The target is a cupin domain-containing protein from Pyramidobacter.

Target sequence: MIRRGTEIASSRVENFKGGTGALLSCEILAPGEMGGHGRKFGLTTLEPGASIGTHAHAGDSETYYILKGSARYNDNGTWVDVAEGDMMHCPDGESHGIANSGDGPLQFVALILYTETKKQ

Starting binder sequence: GVSLEAYEELKKILEDYYSGKILLNFDEIKKFLKDNGLSEEAQAKFFKLFAEASWMPEEEALEELEKIYKEMNQ

All structures and binding effects described here are predicted by computation, and none has been measured.

What does A51P+E52K do to the binder's third helix? The mutant ranks worse than the baseline, the best design so far, which here is the starting sequence. In that design, the backbone of A51 hydrogen-bonds to target S11, and E52 rests against target V13 and F16. The mutant cannot be placed reliably on the target. Proline may distort the helix, while lysine reverses a charge, and either could be responsible.

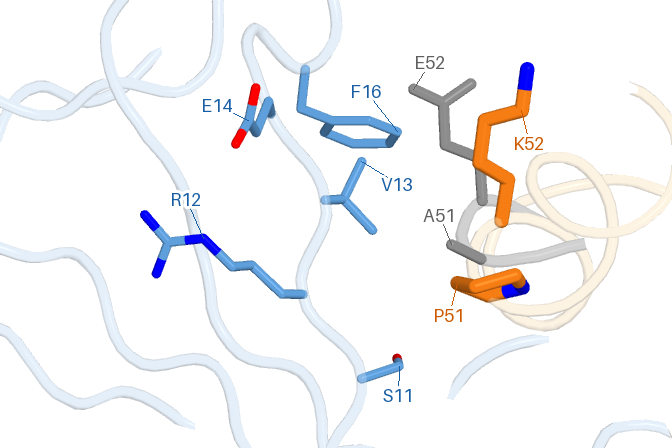
A51P+E52K near target S11, R12, V13, E14 and F16, with old side chains in gray, new ones in orange and target residues in blue. Only one of the repeated predictions is pictured each time, with dashes for its possible hydrogen bonds; the discussion ignores those that don't recur across predictions.

How does E52D+E59M fare? It ranks worse, with no dependable predicted complex. Aspartate has less reach toward target V13 and F16, and methionine cannot make the salt bridge that E59, in the fourth helix, forms with target K118. The two effects cannot be separated.

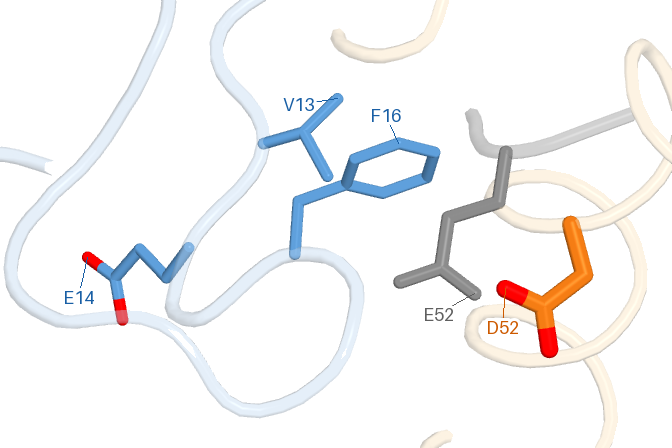
E52D beside target V13, E14 and F16.

Does A6V, in the first helix, make a difference? The ranking hardly moves, so A6 stays. Neither alanine nor valine keeps up any contact with the target, which suggests that the extra bulk has nothing to act on.

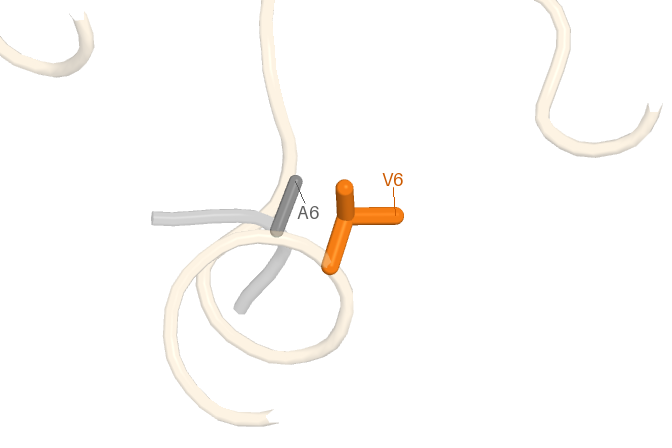
A6V, with no target residue near enough to draw.

What happens with F26Q in the second helix? This mutant ranks better and becomes the baseline. Phenylalanine lies against target S10 and S11, whereas glutamine keeps the S11 contact and hydrogen-bonds to the backbone of target R12. An amide plausibly suits this polar strand. Elsewhere, binder W55 gains contact with target L23, while the hydrogen bonds from binder A51 to target S11 and from W55 to target S25 disappear.

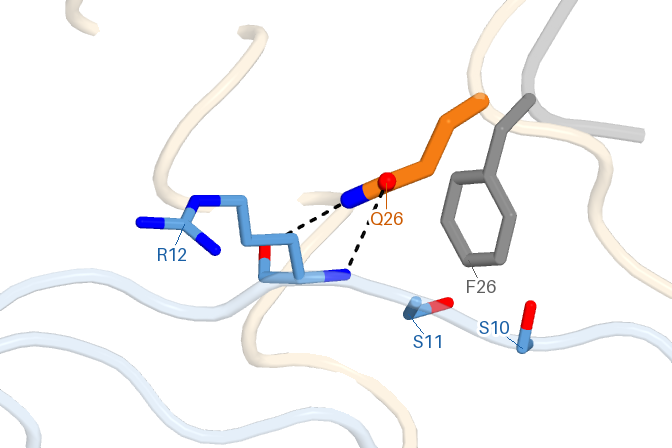
F26Q alongside target S10, S11 and R12.

What about exchanging two aromatic residues with Y17F+W55Q? The result ranks far worse, and its position on the target is uncertain. Y17, in the first helix, touches target E27 and P31 and makes a hydrogen bond to E27 that phenylalanine's ring cannot offer. W55, in the third helix, nestles among target F16, L23, S25, K40 and A110, with its backbone hydrogen-bonded to target R39. Glutamine probably fills that largely nonpolar site poorly, though both edits may contribute.

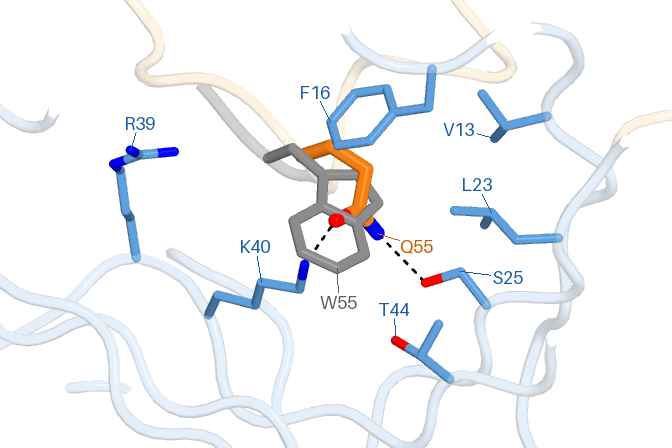
W55Q among target F16, L23, S25, R39, K40 and T44.

Where does W55F+M56R land? It ranks worse. Phenylalanine preserves most of tryptophan's contacts but no longer reaches target A110. In the following loop, arginine only grazes target R39, as methionine does. Binder K48 gains a hydrogen bond to the backbone of target E14, but the smaller ring, or the new positive charge near R39, may outweigh it.

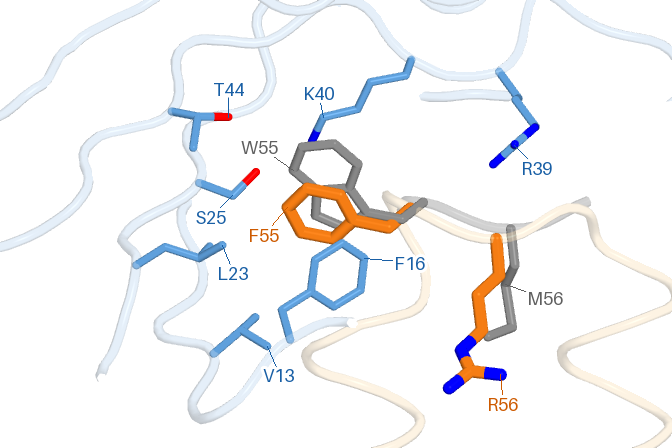
W55F+M56R near target F16, L23, S25, R39 and K40.

How does Q26Y+P57D compare? It ranks level with the baseline and is not kept. Tyrosine gives up the hydrogen bond to target R12 and spreads along A9, S10 and S11. Aspartate trades proline's contact with target R39 for a salt bridge to K118, which binder E59 loses. Binder Y17 reaches target A30, and binder A51 and W55 recover their earlier hydrogen bonds, though W55 leaves target L23. The gains and losses may simply cancel.

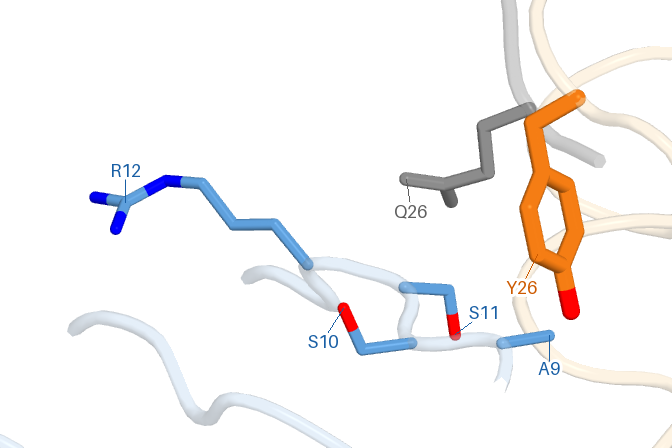
Q26Y next to target A9, S10, S11 and R12.

What follows from L23D+E59A? A worse ranking does. The binder's L23, in a loop, leans on target R3, but aspartate there sits close to the like-charged target E27. Alanine at 59 drops the salt bridge to target K118. Either change could hurt, and a new backbone hydrogen bond between binder Y18 and target G32 apparently does not compensate.

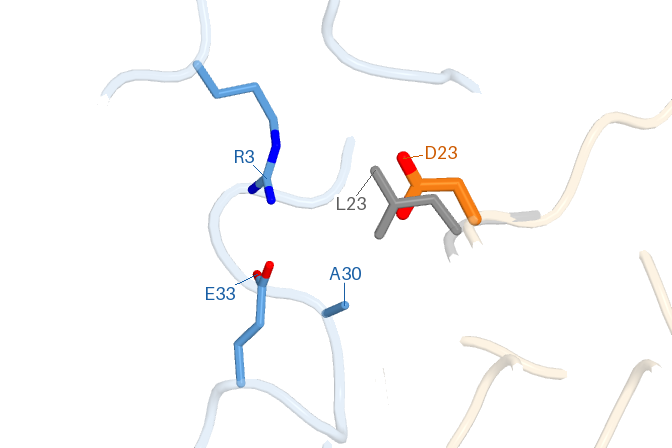
L23D near target R3, A30 and E33.

And L23F+E59D, at the same positions? This pair also ranks worse. Phenylalanine keeps the contact with target R3 and adds A9, and binder Q26 settles against target R12. Aspartate, shorter than glutamate, no longer holds target K118. That loss is a possible cause, but a poorer fit of the ring cannot be excluded.

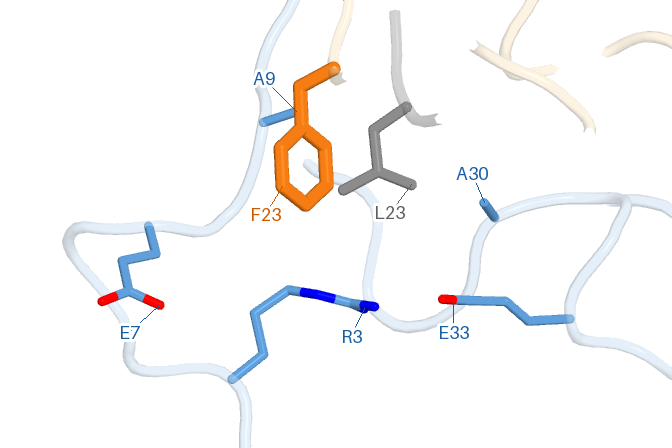
L23F near target R3, E7, A9, A30 and E33.

What does Q26F+W55F bring? The mutant ranks far worse and yields no trustworthy binding arrangement. It undoes the glutamine that bonds to the target's R12 backbone and shrinks the ring that reaches target A110. The earlier W55F mutant, which had Q26, still finds its place on the target, so the two losses may compound here.

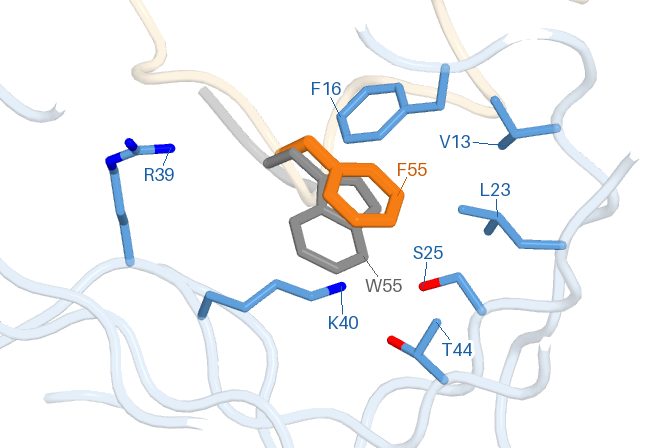
W55F facing target F16, L23, S25, R39, K40 and T44.

What does W55L do on its own? It ranks far worse, and the prediction can no longer say where the binder sits. Leucine is hydrophobic but lacks the broad, flat surface that spans target F16, L23, S25, K40 and A110. This lone edit shows that position 55 matters, and suggests that size and shape count as well as greasiness.

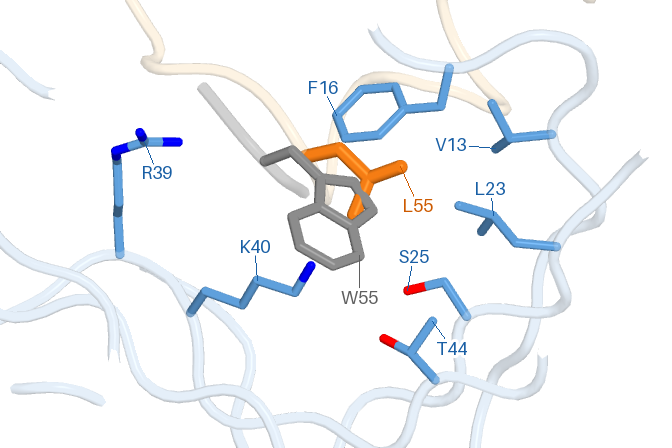
W55L amid target F16, L23, S25, R39 and K40.

How does the binder respond to Q26E+E52L? Its ranking is worse. Glutamate still touches target S11 but loses the hydrogen bond to the R12 backbone, perhaps because it lacks glutamine's donor group. Leucine meets target V13 and F16 just as E52 does. The contacts point toward position 26, without clearing the leucine.

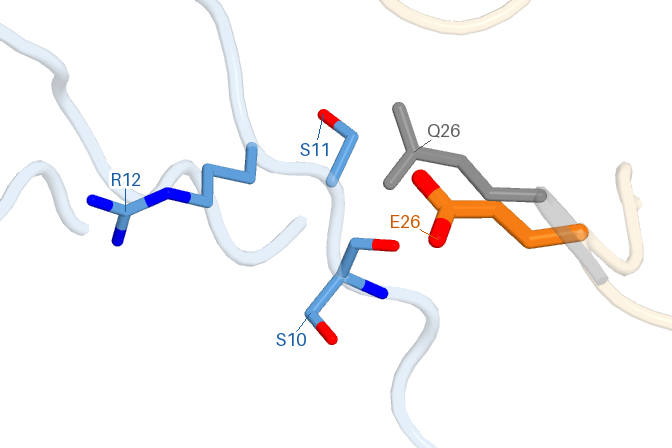
Q26E beside target S10, S11 and R12.

What comes of K48R+P57N? The mutant ranks better, and both edits join the baseline. K48, in the third helix, only brushes target E14, whereas arginine hydrogen-bonds to the backbone of E14 and N15. Asparagine trades proline's firm contact with target R39 for light ones with R39 and Y114. Binder A51 regains its bond to target S11, and binder E59 loses its salt bridge, which is evidently dispensable here. Arginine's long reach and branched donor group are a likely source of the gain, though the edit is not tested alone.

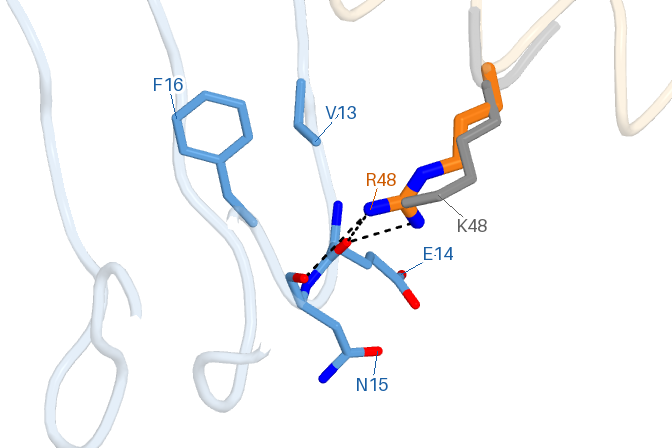
K48R by target V13, E14, N15 and F16.

Does Y7K+F47S, in the first and third helices, change anything? It ranks better, and both edits are carried forward. Neither position has a lasting contact with the target before or after, so contacts do not explain the result. Replacing these aromatics with polar residues might alter how the binder's own helices sit together.

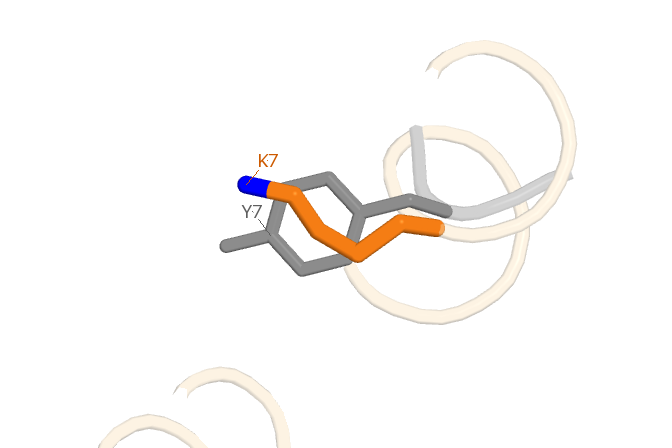
Y7K, with no target residue within drawing distance.

What is the effect of E52Q? The mutant ranks about the same, and E52 remains. Glutamine lies against target V13 and F16 as glutamate does, so the negative charge seems unnecessary.

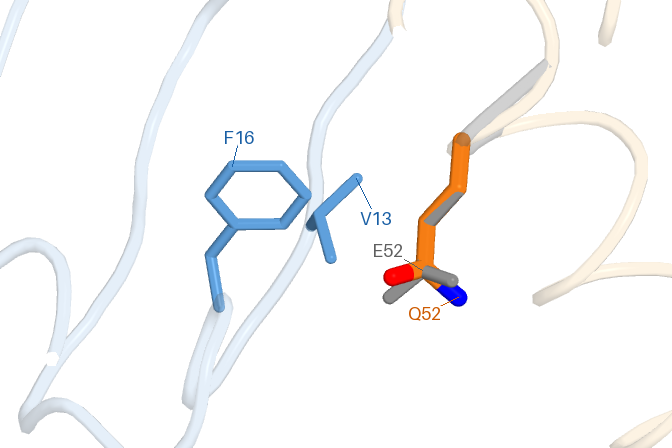
E52Q against target V13 and F16.

How do the smaller side chains of S54A+N57S perform? They rank far worse. Alanine, in the third helix, still touches target E27 but lacks the hydroxyl with which S54 hydrogen-bonds to target K40. Serine at 57 skims target R39 and Y114, losing asparagine's faint contact with K118, and binder L23 loses a contact with target A9 that the baseline has. The missing hydrogen bond is the clearest suspect, but the edits are not separated.

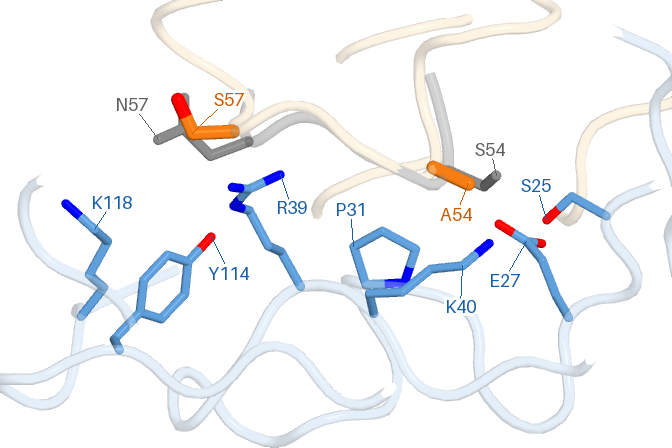
S54A+N57S near target E27, R39, K40, Y114 and K118.

What about M56V, in the loop after the third helix? It ranks far worse than the baseline. Methionine lightly touches target P31 and R39, valine only R39, and binder L23 again parts from target A9. Such small changes hardly account for so large a drop. Valine's branching close to the backbone may disturb the loop that follows W55.

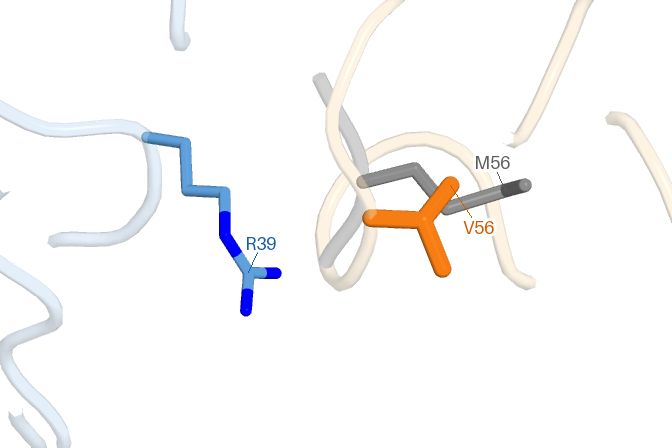
M56V next to target R39.

And what does E52S do? The ranking is essentially unchanged, and the edit is not adopted. Serine loses the contact with target F16 and only just reaches V13. Glutamate's contacts there therefore seem to add little, and the earlier worse mutants involving position 52 may owe much to their partner edits.

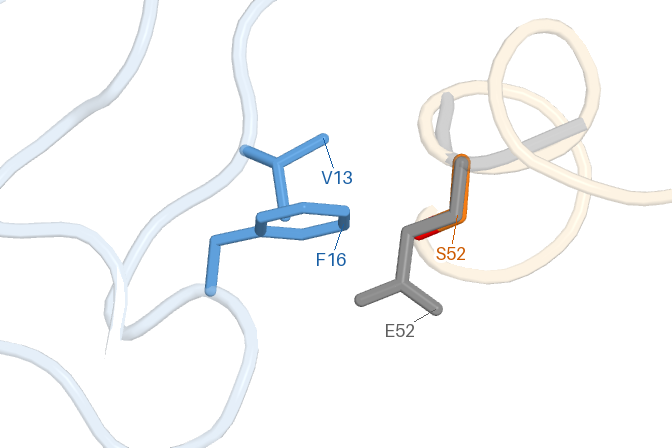
E52S near target V13 and F16.

The best design overall carries Y7K+F26Q+F47S+K48R+P57N. It ranks far better than the starting binder, and its interface is predicted with confidence.

Final binder sequence: GVSLEAKEELKKILEDYYSGKILLNQDEIKKFLKDNGLSEEAQAKFSRLFAEASWMNEEEALEELEKIYKEMNQ

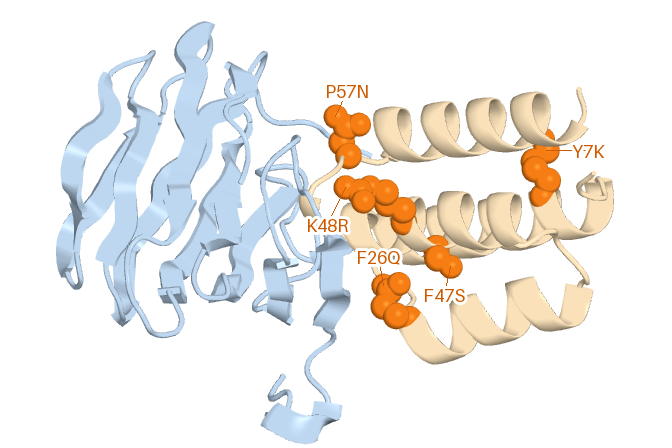
The whole final complex, with the target in pale blue, the binder in pale orange and the side chains that differ from the start as orange spheres.

What, then, does this target want from a binder? The predictions favor tryptophan at binder position 55, spanning target F16, L23, S25, K40 and A110 while its backbone bonds to R39. Every mutant with a smaller residue there ranks worse. Next to it, they favor methionine at 56 and, less certainly, a hydroxyl at 54 for target K40.

Along the target's stretch from S11 to N15, the predictions favor hydrogen-bond donors: arginine at binder position 48 and glutamine at 26, although the glutamine's bond to R12 is not seen in the final complex. Binder A51 adds a backbone bond to target S11. Around them, binder Y17 bonds to target E27, Y17 and Y18 cover target P31, and binder L23 meets target R3 and A9, though none of these three is tested alone. Polar residues at 7 and 47 are favored as a pair, and position 52 accepts glutamine or serine.

The predictions argue against shrinking W55 or putting valine at 56. On the weaker evidence of paired edits, they also discourage proline at 51, alanine at 54, and acidic side chains at 23 or 26.